The target is a type II toxin-antitoxin system VapC family toxin from Methylococcaceae.

Target sequence: MKHYLLDTNILIYYFNGNMECAVKDKVSKLIRESFQISIISKMEFLGFPFNLQERQKAEQFVECATIRSLSDEIVQHVIDIRKGKSIKLPDAIIAATAVQYSAILVTRNTKDFKALALETYNPFDGD

Starting nanobody, numbered sequentially along the chain: QVQLVESGGGVVQPGRSLRLSCAASGFIDNIFRMGWYRQAPGKQRELVASIFGGLEITNYADSVKGRFTISRDNSKNTMYLQMNSLKPEDTAVYYCATDIVDFETYRVYQHWGQGTQVTVSS

Folding the sequences together gives this model.
């Protein structure tokens, strides 16, 4: 069984409806199989200036996810990643979380993670 | 960059209707929310109506509830404001705006159209 971890951008695209139907179907399938996000993605997503109705829906959506908190193991992965790469801290934490849980990182920006020992999947690719 | 072009403004008598349009083009993937704002002379710009794209959640200023309707045609990337039962106090420059996500910082910024004048007078 494959495990998927969604980056913050995928959450935003999916929740906002900024996806073509075919892409939304692909992401919906991944969510039904494995809905995991980093604690960082929860912070970034729910930190948006939603109004009351939007926030209630956003919170309900995130409640369906398995939230992967930081751990000593993830922190060590982040440190190792950042020694070798110029990567922003939030992205490093998301990548480290995917590594720790042997998850495929679902992201539109696969190039930022290309040199890491990490499988990525871009549902926006026409393949 | 997103580009916003408003249309549909004009001069009308009280009780009449106008329909404003806002066509969005360019890079639209990072649009978070769309809305109409207005600014009367000497006043601050205020929200009139907004629509949150994928969930079609709408919000209206109390002063326009029941008279104005916001809608979006996703196939044309166009937002509309149907303004019925117009009153002199609706006189303002109306601006289309989008809330745009910067995917580098996850900050939300507003991008504004040029504005269209609506004048309600006898």
């Amino acid at each position: 069984m494959k495990h998927y971890l969604l980056d913050t951008n995928i959450l935003i695209y999916y929740f906002n409806g900024n996806m073509e139907c075919a892409v939304k179907d692909k992401v919906s399938k991944l969510i039904r199989e494995s809905f995991q996000i980093s604690i960082i993605s929860k912070m970034e997503f729910l930190g948006f200036p939603f109004n009351l109705q939007e926030r209630q829906k956003a919170e309900q959506f995130v409640e369906c996810a398995t939230i992967r908190s930081l751990s000593d193991e993830i922190v060590q992965h982040v440190i190792d990643i950042r020694k070798g790469k110029s990567i922003k801290l939030p992205d490093a934490i998301i990548a480290a979380t995917a590594v720790q849980y042997s998850a495929i990182l679902v992201t539109r920006n696969t190039k930022d993670f290309k040199a890491l020992a990490l499988e990525t999947y871009n549902p926006f690719d026409g393949d | 960059q997103v580009q916003l072009v408003e249309s549909g403004g004009g001069v009308v008598q009280p009780g009449r209707s106008l329909r404003l349009s806002c066509a969005a083009s360019g890079f639209i993937d990072n649009i978070f929310r769309m809305g109409w704002y207005r600014q009367a002379p000497g006043k601050q710009r205020e929200l009139v109506a907004s629509i949150f794209g994928g969930l079609e959640i709408t919000n209206y200023a109390d002063s326009v509830k029941g008279r104005f309707t916001i809608s979006r045609d996703n196939s044309k990337n166009t937002m509309y404001l149907q303004m019925n039962s117009l009153k002199p106090e609706d006189t303002a420059v109306y601006y289309c705006a989008t809330d745009i996500v910067d995917f580098e910082t996850y900050r939300v910024y507003q991008h504004w159209g040029q504005g269209t004048q609506v004048t309600v007078s006898s």

All structures and binding outcomes here are computed predictions, and none has been tested by experiment.

Round 1 introduces p.Gly54Leu + p.Ile57Gln + p.Thr58His into the binder's CDR2. Gly54 shares a backbone hydrogen bond with target Asn16, Ile57 lies against target Gln53, Glu54 and Lys57, and Thr58 grazes Gln53. The variant ranks worse than the starting design, which remains the current lead. The model cannot place it reliably, so there are no new contacts to read, and the loss cannot be assigned to any one mutation.

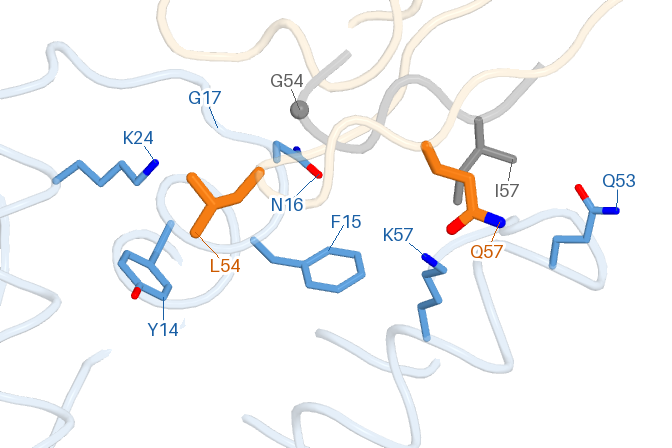
The p.Gly54Leu and p.Ile57Gln sites near target Asn16, Gln53 and Lys57, with old side chains in gray, new ones in orange and target residues in blue. Here and below, any dashes link polar atoms that lie close in one sampled model; the description keeps to bonds found in a majority of the models.

Round 2 tests p.Ile57His alone, replacing the side chain that rests on the target helix at Gln53, Glu54 and Lys57. Predicted binding is reduced, and again no dependable binding mode emerges. A branched aliphatic residue probably fits the carbon stems of these polar side chains better than an imidazole does.

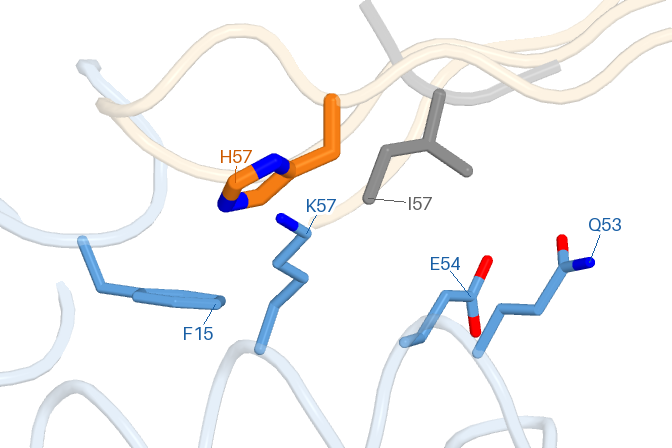
Binder p.Ile57His beside target Phe15, Gln53, Glu54 and Lys57.

In round 3, p.Phe52Arg replaces a CDR2 ring that sits among target Phe15, Asn16, Phe50 and Glu54. The result is a poorer predicted binder with an uncertain placement. Arginine could in principle pair with Glu54, but that apparently does not make up for removing a ring from a partly aromatic site.

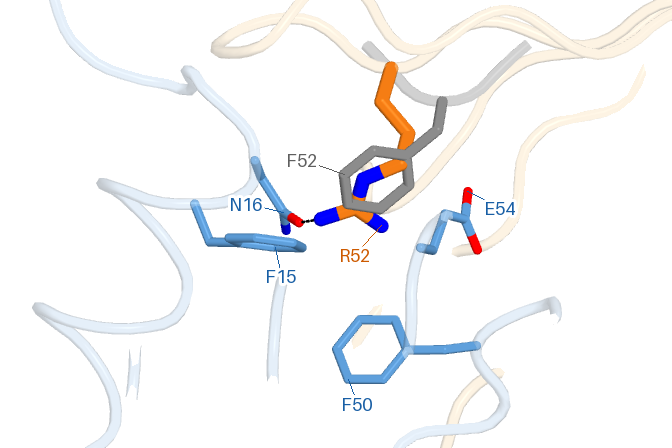
Binder p.Phe52Arg among target Phe15, Asn16, Phe50 and Glu54.

Round 4 makes p.Ile31Glu in CDR1, where the isoleucine's backbone hydrogen-bonds to target Asn18. Predicted binding is essentially unchanged, and the mutation is not carried forward. Glu31 makes the same bond, which likely explains the tolerance, since a main-chain contact can survive a very different side chain.

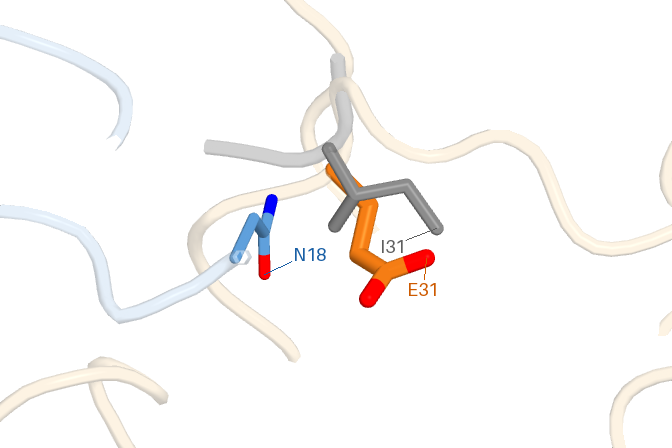
Binder p.Ile31Glu next to target Asn18.

Round 5 brings p.Arg33Leu to CDR1. The arginine forms a salt bridge with target Glu54 and a hydrogen bond to the backbone of target Pro49. By the model, this variant is less likely to bind. Its position on the target is unresolved, but leucine can supply neither polar interaction, a plausible cause of the decline.

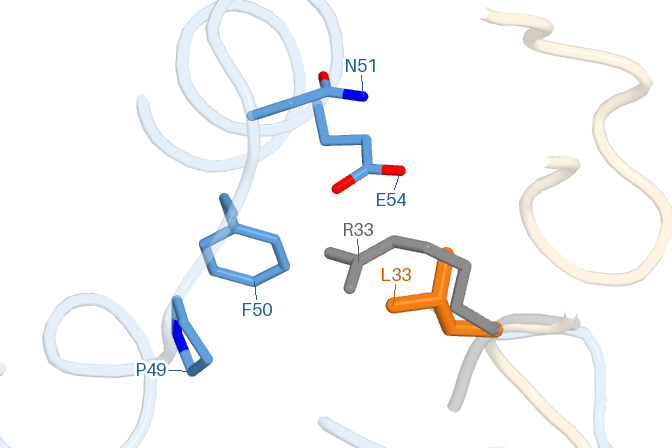
The p.Arg33Leu variant laid onto the earlier design's pose, with target Pro49 and Glu54.

Round 6 combines p.Phe32Asn + p.Arg33Val + p.Val101Ala. In CDR1, Phe32 contacts target Asn16, Phe48 and Phe50, and Arg33 holds target Pro49 and Glu54; in CDR3, Val101 meets target Ile12 and Phe48. Predicted affinity decreases, and no trustworthy complex is obtained. Reduced hydrophobic cover over Phe48 may contribute, although losing Arg33 alone is already harmful in round 5.

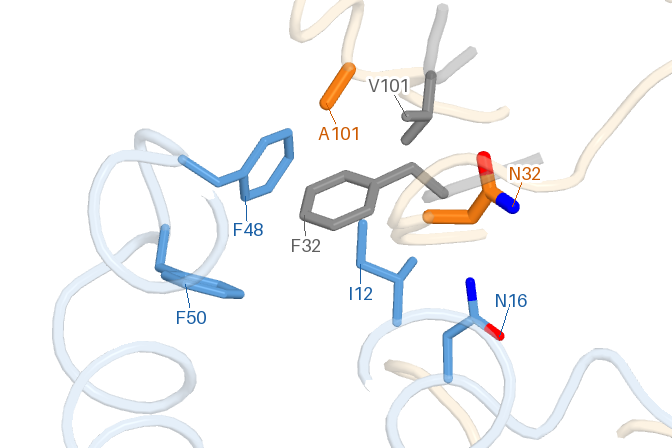
Binder p.Phe32Asn and p.Val101Ala with target Ile12, Asn16, Phe48 and Phe50.

Round 7 tests p.Tyr106Arg in CDR3, where the tyrosine lies against target Thr8, Ile12, Glu44 and Phe48. Predicted binding is improved, and the variant becomes the current lead. Arg106 still touches Thr8, Glu44 and Phe48, and adds a hydrogen bond to target Asn9 and salt bridges with target Glu44 and Asp91. The likely reason is charge complementarity: the long stem preserves much of the packing while the guanidinium reaches an acidic patch.

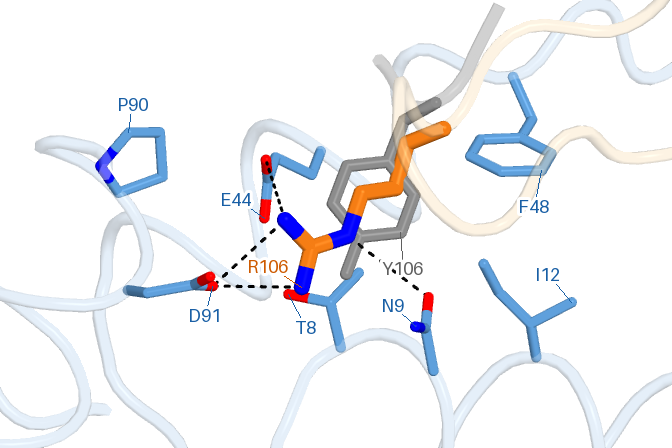
Binder p.Tyr106Arg with target Thr8, Asn9, Glu44, Phe48 and Asp91.

Round 8 spans the three CDRs with p.Asp29Glu + p.Gly54Ala + p.Phe103Tyr. Asp29 has a backbone hydrogen bond to target Asn18 and a salt bridge with target Arg108. Gly54 bonds to the backbone of target Asn16, and Phe103 rests on target Asn9, Ile12 and Tyr13. The combination ranks better, so all three mutations enter the current lead.

Each new residue keeps its predecessor's contacts. Ala54 also reaches target Gly17, and Tyr103 gains a backbone hydrogen bond to Asn9. Elsewhere, binder Leu55 leaves target Lys57, and binder Glu104 loses its salt bridge with target Lys88. A closer local fit may outweigh these losses, but no mutation can be credited separately.

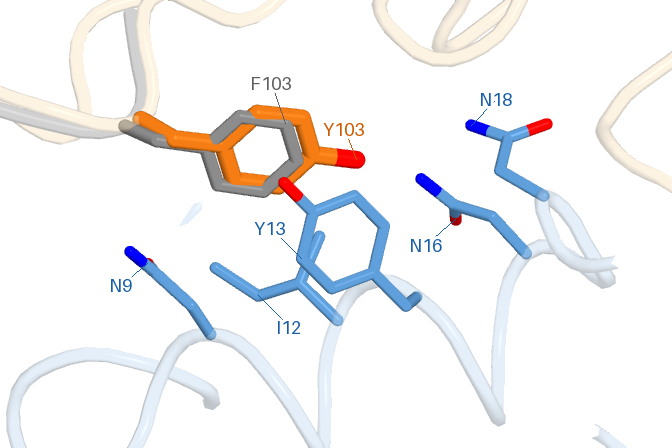
Binder p.Phe103Tyr against target Asn9, Ile12 and Tyr13.

Round 9 applies p.Ile57His to this new background, where the isoleucine still spans target Gln53, Glu54 and Lys57. The variant is a poorer predicted binder than the current lead. His57 touches Lys57 and hydrogen-bonds to it, but gives up Gln53 and Glu54. Broad packing along this helix seems to be worth more than the added polar bond, consistent with round 2.

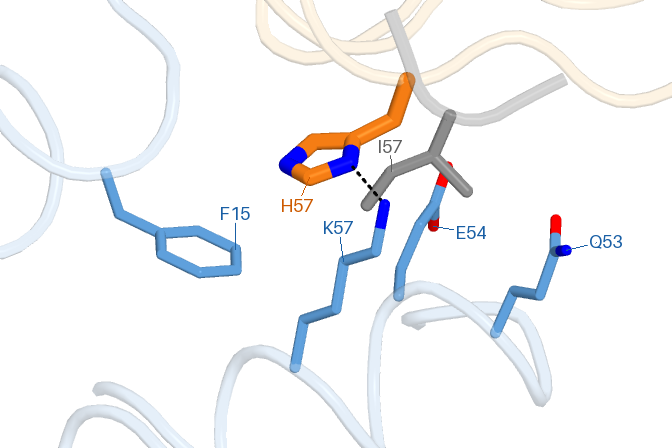
Binder p.Ile57His alongside target Gln53, Glu54 and Lys57.

Round 10 alters CDR3 with p.Tyr103Thr + p.Arg106Tyr + p.Val108Thr. Tyr103 covers target Asn9, Ile12 and Tyr13, Arg106 pairs with target Glu44 and Asp91, and Val108 sits on target Phe48 and Pro49. Predicted affinity decreases sharply. Thr103 loses Ile12 and the backbone bond to Asn9, Tyr106 packs and hydrogen-bonds but has no salt bridges, and Thr108 retains only Pro49. Binder Phe32 also parts from target Phe50. Undoing round 7 probably explains some of the drop, and the smaller hydrophobic surface may add to it.

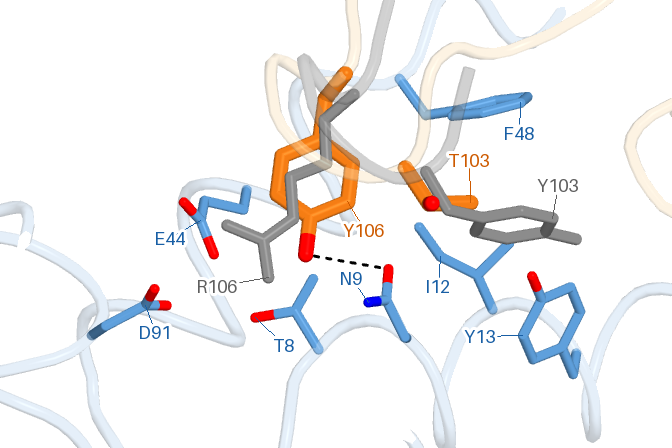
Binder p.Arg106Tyr and p.Tyr103Thr with target Asn9, Ile12, Tyr13, Glu44 and Asp91.

Round 11 makes p.Phe52Asn + p.Ala54Arg + p.Val101Pro. Phe52 touches target Phe15, Asn16, Phe50 and Glu54, Ala54 engages target Asn16 and Gly17, and Val101 rests on target Phe48. The variant ranks worse, and the binder shifts on the target. Asn52 only brushes Asn16, Arg54 keeps Gly17 without the backbone bond, and Pro101 stays on Phe48. Binder Phe27 and Glu29 gain contacts, while binder Arg33 and Tyr103 lose hydrogen bonds. Removal of the Phe52 ring is a reasonable suspect, though this round does not isolate it.

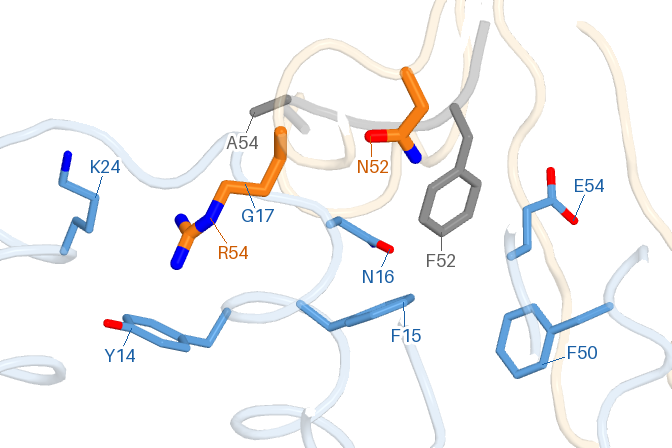
Binder p.Ala54Arg and p.Phe52Asn near target Phe15, Asn16, Gly17 and Phe50.

In round 12, p.Phe52Asp alone replaces the ring lying among target Phe15, Asn16, Phe50 and Glu54. Predicted binding is greatly reduced. Of these partners Asp52 keeps only Glu54, bringing negative charges together, and binder Ala54 loses target Gly17. Lost aromatic packing would account for the declines with arginine, asparagine and aspartate alike, with repulsion probably adding to the cost here.

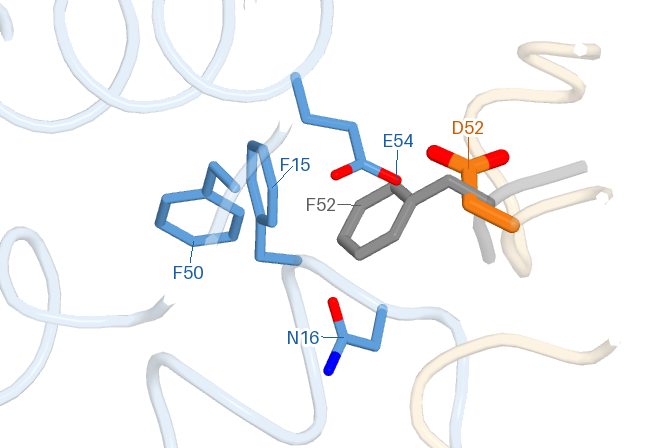
Binder p.Phe52Asp with target Phe15, Asn16, Phe50 and Glu54.

Round 13 tests p.Gly53Thr, at a CDR2 glycine in marginal contact with target Asn16. The variant ranks far better and becomes the current lead. Thr53 itself still only skims Asn16. Around it, binder Ala54 now packs against Asn16 and binder Leu55 regains target Lys57, while farther away Tyr103 hydrogen-bonds to target Asn18. Binder Glu29 loses its salt bridge with target Arg108, and binder Phe32 and Phe52 leave target Phe50. The threonine's own contacts do not explain the gain; replacing a flexible glycine may favor a loop shape that seats its neighbors better.

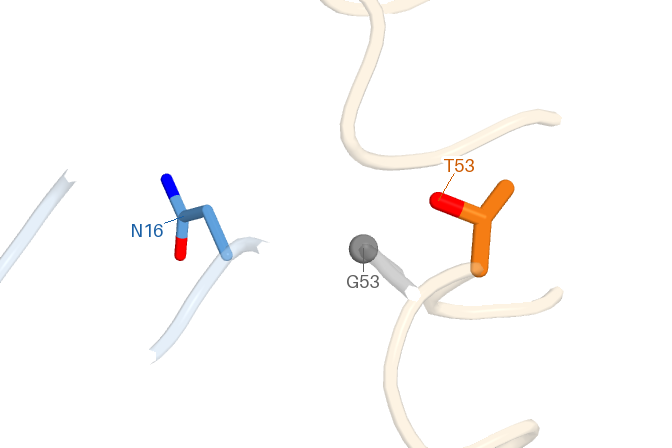
Binder p.Gly53Thr beside target Asn16.

Round 14 makes p.Ala54His, where the alanine lies against target Asn16. Predicted affinity stays about level, so the current lead keeps alanine. His54 retains Asn16, reaches target Gly17 and Lys24, and hydrogen-bonds to Lys24, while binder Leu55 loses target Lys57. The gains and the loss may roughly cancel.

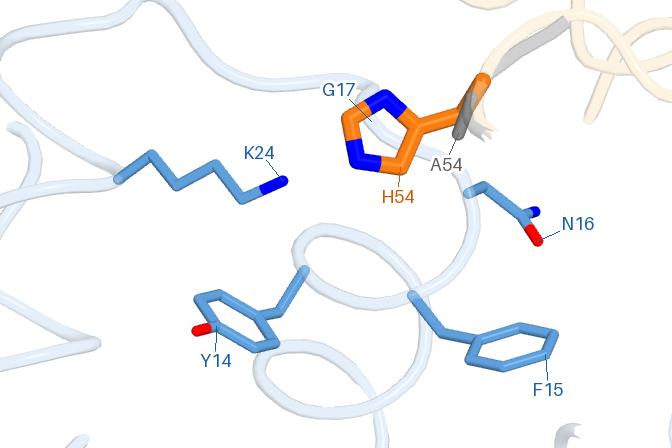
Binder p.Ala54His with target Asn16, Gly17 and Lys24.

Round 15 tests p.Asn30Ser, at a CDR1 residue that only grazes target Asn18. The model finds this variant far less likely to bind. The binder shifts, leaving Ser30 in faint contact with target Tyr13 and Asn16. Binder Phe27 picks up target Tyr13 and Arg108, a backbone bond to Asn18 passes from binder Glu29 to Ile28, and binder Phe32 loses target Asn16 and Phe48. Asn30 may therefore support the CDR1 shape that positions Phe32.

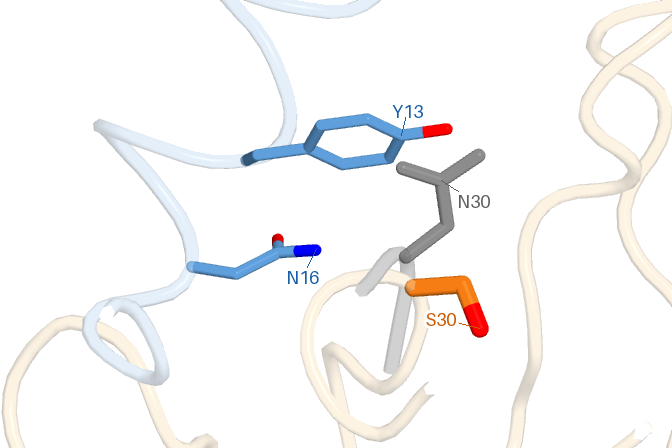
The p.Asn30Ser site near target Tyr13 and Asn16, with the old binder laid onto the new pose.

In round 16, p.Val108Trp replaces the CDR3 valine resting on target Phe48 and Pro49. Predicted binding is reduced, and the valine stays. Trp108 touches Pro49 but not Phe48. Binder Phe52 regains target Phe50, and binder Arg106 trades target Ile12 for packing on Glu44 and a renewed salt bridge with Asp91. Threonine at 108 also loses Phe48 in round 10, suggesting that this site suits a side chain that is both compact and nonpolar.

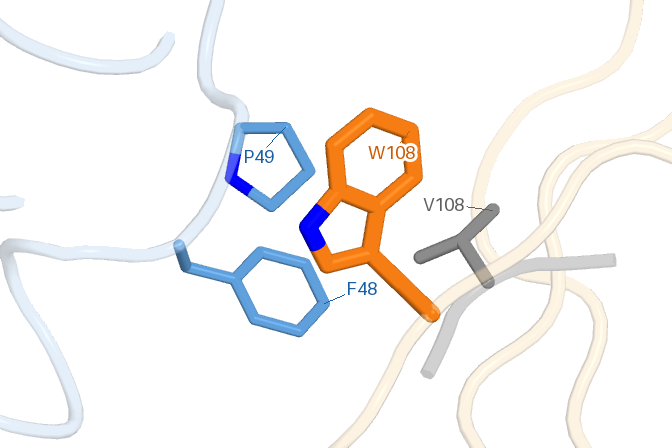
Binder p.Val108Trp by target Phe48 and Pro49.

The best design overall is the lead from round 13, carrying p.Asp29Glu + p.Gly53Thr + p.Gly54Ala + p.Phe103Tyr + p.Tyr106Arg. It ranks far better than the start, and its interface is predicted with confidence.

Final sequence: QVQLVESGGGVVQPGRSLRLSCAASGFIENIFRMGWYRQAPGKQRELVASIFTALEITNYADSVKGRFTISRDNSKNTMYLQMNSLKPEDTAVYYCATDIVDYETRRVYQHWGQGTQVTVSS

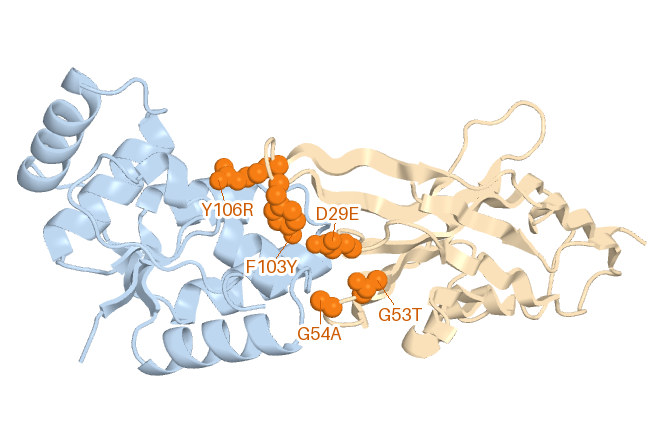
The whole final complex, with the target in pale blue, the binder in pale orange and the side chains that differ from the start as orange spheres.

The predictions favor a binder that covers this target's hydrophobic residues and meets its acidic ones with arginine. The clearest evidence on the binder is for Arg106 at target Glu44 and Asn9, Arg33 at target Glu54 and Pro49, aromatic Phe52 beside target Phe15, and aliphatic Ile57 along the helix from target Gln53 to Lys57. Compact, nonpolar Val108 suits target Phe48 and Pro49. Binder Phe32 and Val101 also cover Phe48, and an aromatic residue at 103 covers target Ile12 and Tyr13, although these positions are tested only in combinations.

Loop residues with little direct contact matter too: the model strongly prefers threonine to glycine at binder position 53 and asparagine to serine at 30. There is more latitude at binder positions 31 and 54, which accept glutamate and histidine respectively without a predicted gain. The changes to avoid on the binder, by these predictions, are a charge at 52, especially a negative one, histidine at 57, tryptophan at 108, and loss of the arginine at 33 or 106.